A nanobody on a DUF5666 domain: what each edit does at the interface

The target is a DUF5666 domain-containing protein from the Cyanobacteriota/Melainabacteria group, and the sequence used may be one domain of it: MKNSLKLTAVILFSIFTVNSAPSQNAMEVKPIELVNNPAVYLNKDVKMSAQFDKFSTLGLDYKKAFRDSKDYISVLIKRPDVNKEYTIPLSELKLILKREAAEKLLDIESGDRVQIVGKVFSTALNDPWVDVTELKNLDPDKKKDLDEDTDL
The starting binder is a nanobody of 125 residues: EVQLLESGGGLVQPGGSLRLSCAASGRYLSLYTLGWFRQAPGKGREFVATISFLSRTTYYGDSVKGRFTISRDNSKNTAYLQMNSLRAEDTAVYYCAASVNDGEPLRHPEGYDYWGQGTQVTVSS

Where does the nanobody sit? In the starting model, its CDR1 lies along a target helix carrying R99, A102 and E103, and reaches L106 in the loop beyond. L31 also touches F55 and I73 on neighboring strands. CDR2 adds F53 against I73, and CDR3 brings V100 and D113 to S69, K70 and R99. R27 forms a salt bridge with E103, while D113 forms one with K70. Residues are numbered sequentially along each chain, not by an antibody scheme.

How firm is all this? The structures and all the effects on binding are computed, not measured: they are predictions from a model, presumably reasonable guesses, and no laboratory result stands behind them. Each variant is compared with the working design, meaning the best one so far, which at first is the starting nanobody.

1. What happens when F53, in CDR2, is changed by the edit F53L? The variant scores below the working design, which stays as it is. F53 rests against target I73, a hydrophobic strand residue. With L53 the model no longer places this side chain reliably. Leucine is smaller and has no aromatic ring, so it may fill the space beside I73 less well.

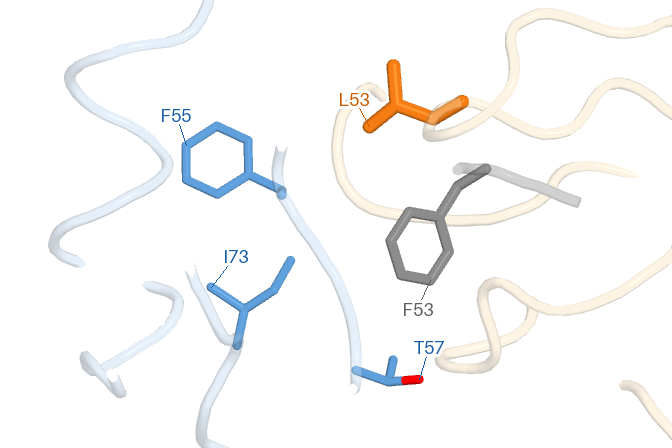
Close-up of F53L, with the old side chain in gray, the new one in orange and target residues F55, T57 and I73 in blue. The close-ups each come from a single predicted structure, whose polar contacts are dashed; some don't hold up in repeat predictions, and the text doesn't count them.

2. How does the pair F53W + V100R fare, with one edit in CDR2 and one in CDR3? It scores far below the working design, and neither edit is kept. F53 touches target I73, while V100 lies against S69, K70 and R99 and its backbone hydrogen-bonds to R99. Neither new side chain gets a dependable position. R100 would bring a positive charge near K70 and R99, so repulsion is a likely problem, but the pair cannot show how much each edit contributes.

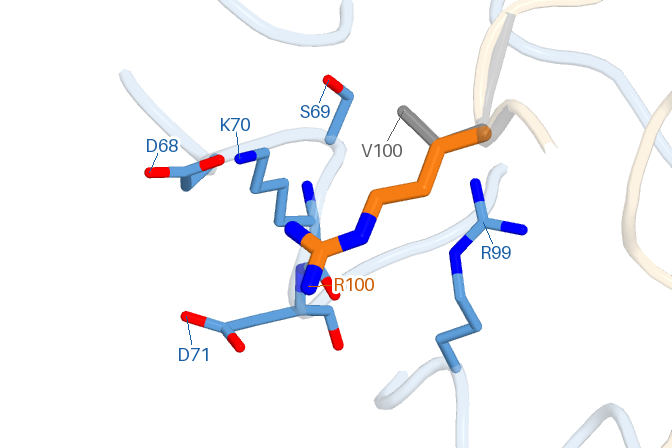
Close-up of V100R, with the variant laid onto the earlier design's pose and target residues S69, K70 and R99 among those drawn.

3. What do Y28H in CDR1 and L54S in CDR2 do together? The pair is predicted to be advantageous, by a plain margin, and both edits enter the working design. Y28 touches target E103, K104 and L106; H28 keeps E103 and L106, gives up K104, and gains a hydrogen bond from its backbone to E103. At position 54 both side chains make only slight contact, leucine with F55 and serine with K54 and F55. Y32 loses its hydrogen bond to E103. Histidine may suit the acidic E103 because it is polar and can carry positive charge, though the gain belongs to the pair.

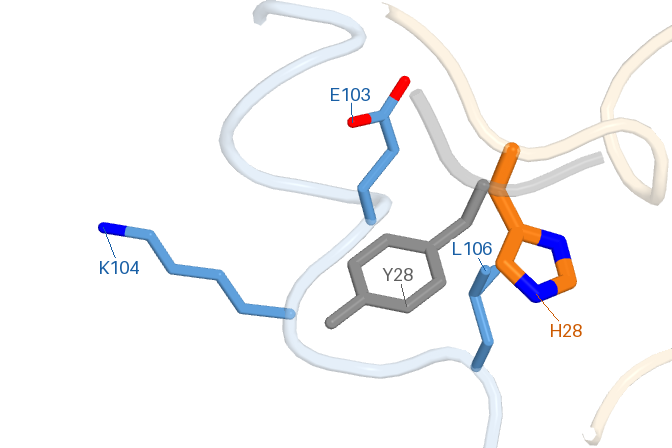
Close-up of Y28H, with target residues E103, K104 and L106.

4. What does S30I do in CDR1, right beside L31? The variant is more likely to bind, by the model, and I30 joins the working design. S30 only grazes target L106, whereas I30 lies firmly against both E103 and L106. The likely reason is that a larger hydrophobic side chain covers more of L106. One new feature looks unhelpful: the binder's E1 comes close to target D71, which has the same negative charge.

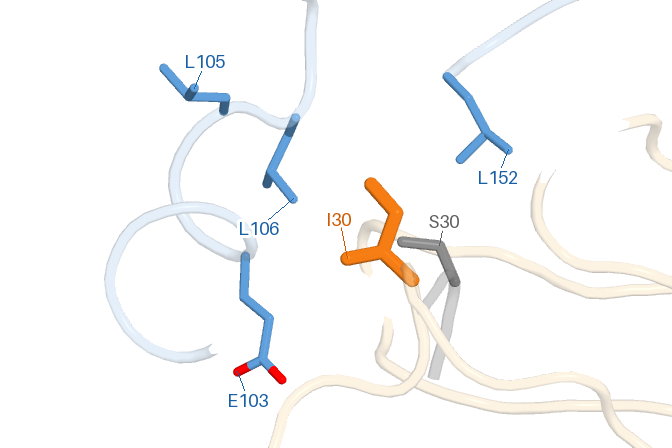
Close-up of S30I, with target residues E103, L105, L106 and L152.

5. Can an aromatic residue stand in for the arginine in CDR1, as in R27Y? The edit is predicted to be damaging, by a large margin, so R27 stays. In the working design at this point, R27 makes its salt bridge with target E100 rather than with E103 as in the starting model. Y27 is not placed with any confidence. Tyrosine has no positive charge to offer an acidic residue, which probably accounts for much of the loss.

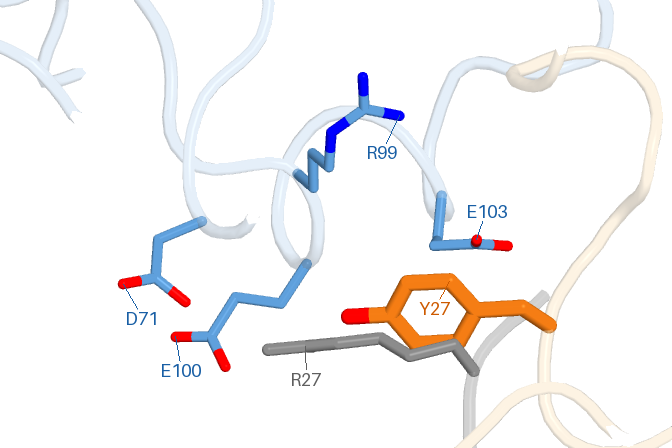
Close-up of R27Y, with target residues D71, R99, E100 and E103.

6. What follows from H28D + L31Y, two edits in CDR1? This variant scores far below the working design, which is left unchanged. H28 touches target E103 and L106. L31 reaches F55, I73, A102 and E103, and its backbone hydrogen-bonds to R99. Neither replacement settles into a trustworthy position. D28 would set a negative charge near E103, so repulsion is a reasonable suspicion, but L31Y changes a central contact at the same time and the two effects cannot be separated.

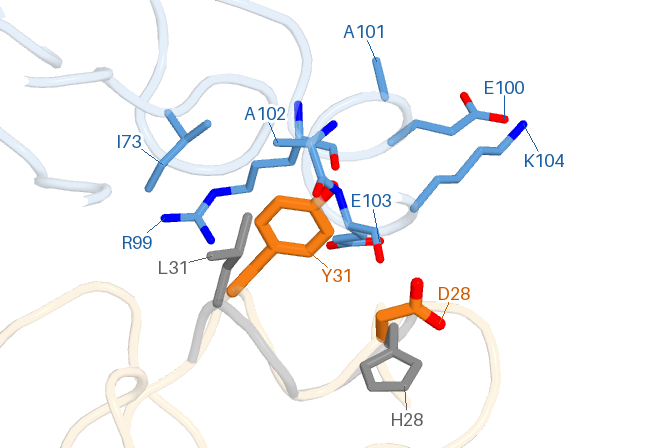
Close-up of H28D and L31Y, with the variant laid onto the earlier design's pose and target residues I73, R99, A102 and E103 among those drawn.

7. How does CDR2 respond to F53G + R56T? By the model, the variant is much less likely to bind, and F53 and R56 both remain. F53 now touches target F55 and T57 as well as I73, while R56 makes only a glancing contact with D151. The model finds no reliable place for either new residue. Glycine has no side chain with which to cover F55 and I73, a probable cause of the drop, though R56T may contribute.

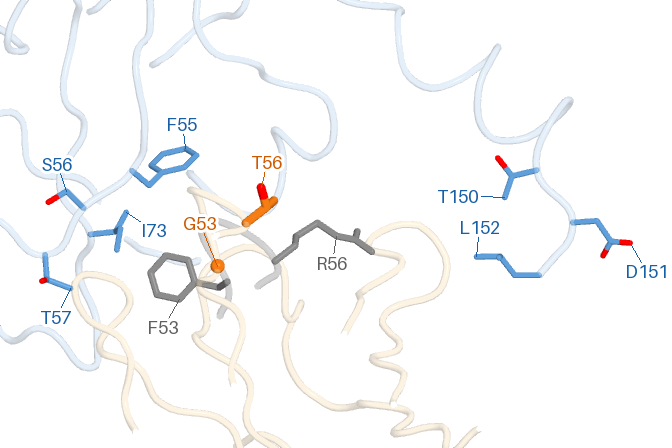
Close-up of F53G and R56T, with target residues F55, T57, I73 and D151 among those drawn.

8. What if R27F in CDR1 is combined with D113G in CDR3? The pair is predicted to be strongly damaging, and the working design keeps both original residues. R27 holds its salt bridge with target E100, but D113 has only a slight contact with K70, weaker than the salt bridge of the starting model. Both new residues are left without a confident placement. Phenylalanine, like the tyrosine tried earlier, cannot form a salt bridge with an acidic residue; the share due to D113G remains unknown.

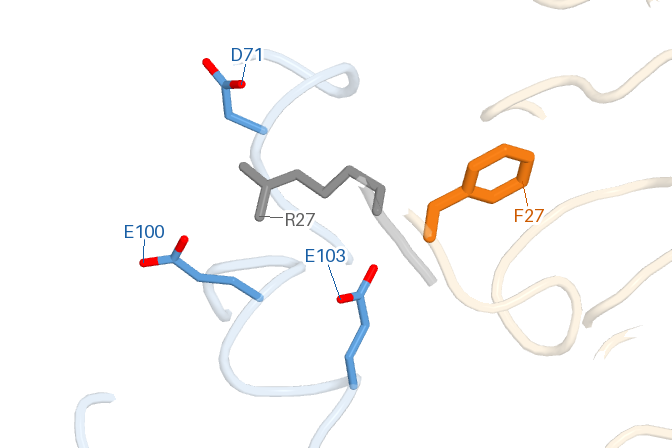
Close-up of R27F, with target residues D71, E100 and E103.

9. What does S52D do in CDR2, at a position with no steady target contact? The variant scores far above the working design, and D52 is carried forward. D52 does not make a steady contact with the target either. The changes appear around it: L31 now touches target R99, F53 touches S56, and the S54 side chain hydrogen-bonds to the backbone of F55. D52 might help the loop hold a better shape, but the contacts do not establish this, and the size of the gain is not directly explained.

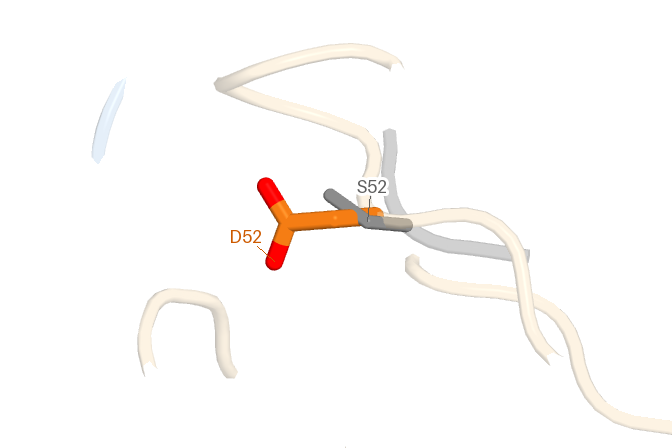
Close-up of S52D, where no target residue is close enough to be drawn.

10. How do other polar side chains work in the pair S54Q + V100S? The variant scores far below the working design, so S54 and V100 stay. Q54 touches target K54 and S56 but loses the hydrogen bond that S54 makes to the backbone of F55. S100 keeps the backbone hydrogen bond to R99, yet the firm contact of V100 with K70 and R99 disappears. L31 also loses its contact with R99. Serine is smaller and more polar than valine, which may leave this patch poorly covered, but the loss is shared between two edits.

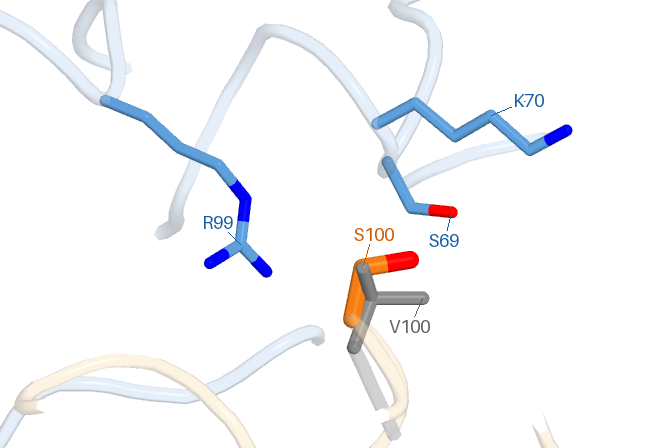
Close-up of V100S, with target residues S69, K70 and R99.

11. What does N101S change in CDR3? Very little: the edit is predicted to be tolerated, level with the working design, which stays as it is. N101 and S101 both brush lightly against target T57. Both are small polar residues, so a neutral result is unsurprising.

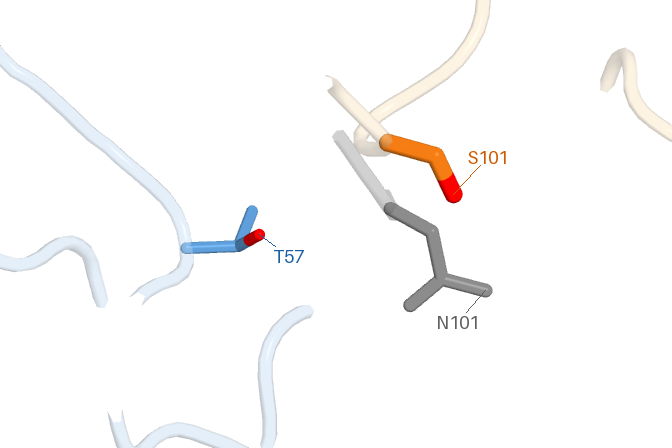
Close-up of N101S, with target residue T57.

12. How does CDR2 take S54I + R56G? The pair is predicted to be damaging, by a wide margin, and is set aside. I54 lies against target K54 and F55 but gives up the side chain hydrogen bond to the F55 backbone. R56 has a salt bridge with E109 in the working design, and G56 has no steady contact. Nearby, F53 loses F55 and S56, and D102 loses its hydrogen bond to the backbone of T57. Isoleucine cannot hydrogen-bond through its side chain and glycine carries no charge, so both edits may cost something.

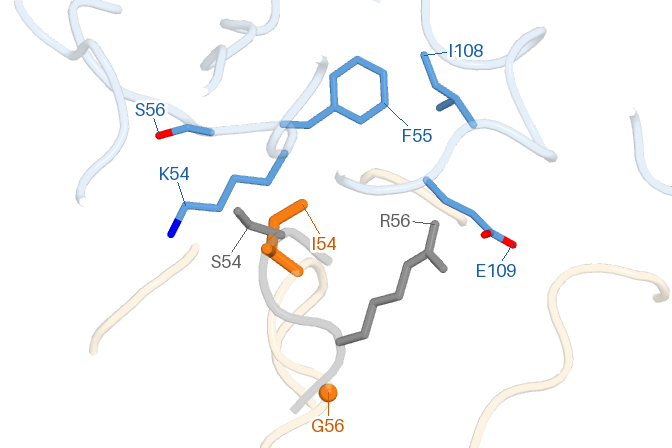
Close-up of S54I and R56G, with target residues K54, F55, S56, I108 and E109.

13. What comes of D102S + Y114F, two edits in CDR3 that each remove a polar group? The pair scores about level with the working design, which is kept. D102 touches target S56 and T57 and hydrogen-bonds to both the backbone and the side chain of T57; S102 only skims T57. Y114 has a slight contact with K70 that F114 lacks. H28 gains a backbone hydrogen bond to E103, which may offset part of the loss, though the contacts alone do not settle why the result is so even.

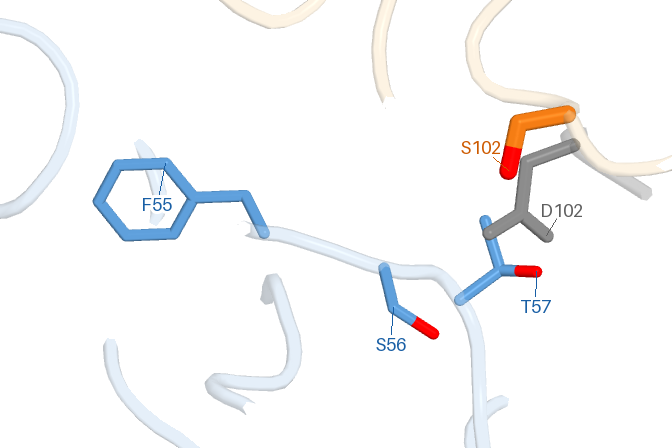
Close-up of D102S, with target residues F55, S56 and T57.

14. What happens when D102S is paired instead with R27Q? The variant is less likely to bind, by the model, and the working design does not change. R27 now forms its salt bridge with target E103, while Q27 makes only faint contact with R99 and E103. S102 again loses the hydrogen bonds to T57, and both I30 and L31 lose E103. Because D102S is tolerated alongside Y114F, suspicion falls on R27Q: glutamine is polar but uncharged. Neither edit is tested singly, so this stays an inference.

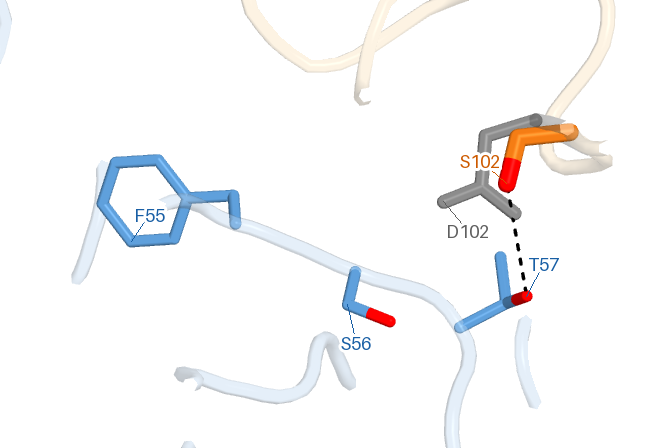
Close-up of D102S, with target residues F55, S56 and T57.

15. How does I30L + N101S compare, with one hydrophobic residue swapped for another in CDR1? The variant scores above the working design, by a plain margin, and both edits are carried forward. L30 keeps its contact with target E103 but loses L106, while S101 still brushes T57. N101S alone is neutral in the same background, so the gain points toward I30L or to the two acting together. The contacts do not explain it, since they show a loss rather than a gain.

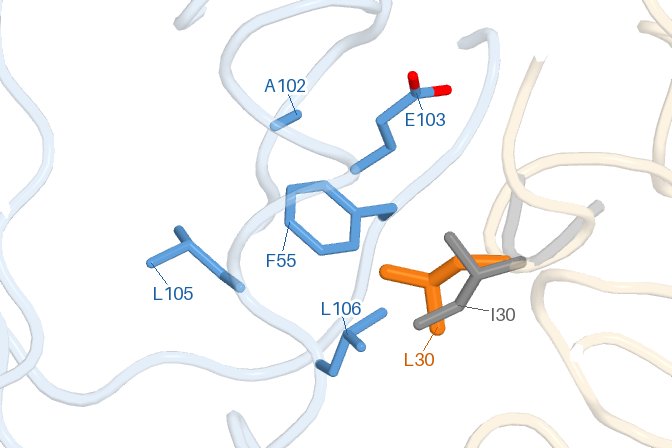
Close-up of I30L, with target residues F55, A102, E103, L105 and L106.

16. Is L31 replaceable by its isomer, through L31I? The edit is predicted to be highly damaging, and L31 stays. In the working design, L31 touches target F55, I73, R99, A102 and E103, with a backbone hydrogen bond to R99. I31 makes no steady contact, the whole binding pose shifts, and F53 loses T57. The two side chains have the same atoms and similar hydrophobicity, so their different branching is the likely issue.

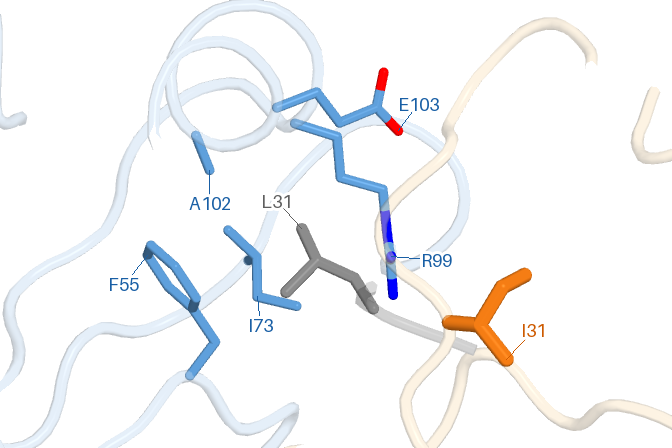
Close-up of L31I, with target residues F55, I73, R99, A102 and E103.

Which design stands at the end? It is the working design carrying Y28H, S30L, S52D, L54S and N101S relative to the start. It scores far above the starting nanobody, and the model is confident of its interface, though actual binding remains unknown.

The final sequence is: EVQLLESGGGLVQPGGSLRLSCAASGRHLLLYTLGWFRQAPGKGREFVATIDFSSRTTYYGDSVKGRFTISRDNSKNTAYLQMNSLRAEDTAVYYCAASVSDGEPLRHPEGYDYWGQGTQVTVSS

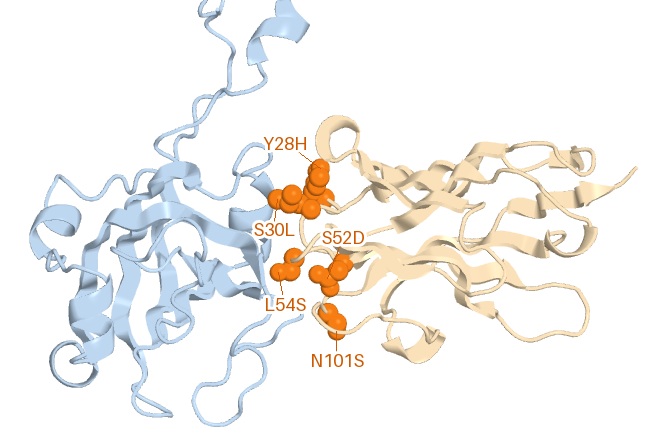
The whole final complex, with the target in pale blue, the binder in pale orange and the side chains that differ from the start as orange spheres.

What does this target want from a binder? The predictions favor a hydrophobic center with charged and polar contacts around it. L31 is the clearest anchor, lying among F55, I73, R99, A102 and E103, and even isoleucine is predicted to fail there. F53 covers F55 and I73, and phenylalanine itself is favored: leucine alone does worse, while tryptophan and glycine do badly in pairs. At position 27, a positive charge facing E100 and E103 looks important, since tyrosine alone is strongly damaging and phenylalanine and glutamine also lose ground in pairs.

Beside E103 and L106, the predictions favor histidine at 28 and a hydrophobic residue at 30, with leucine probably ahead of isoleucine. Near K70 and R99, they favor a compact hydrophobic residue such as V100, with arginine and serine both doing badly in paired variants. Serine at 54 appears to suit the F55 backbone, and aspartate at 52 is predicted to help without touching the target. Position 101 seems forgiving, and 102 perhaps so. The main things to avoid are losing the positive charge at 27, disturbing L31 or replacing F53; adding negative charge near E103 or positive charge near K70 and R99 also looks risky, though those two cautions rest on combined edits.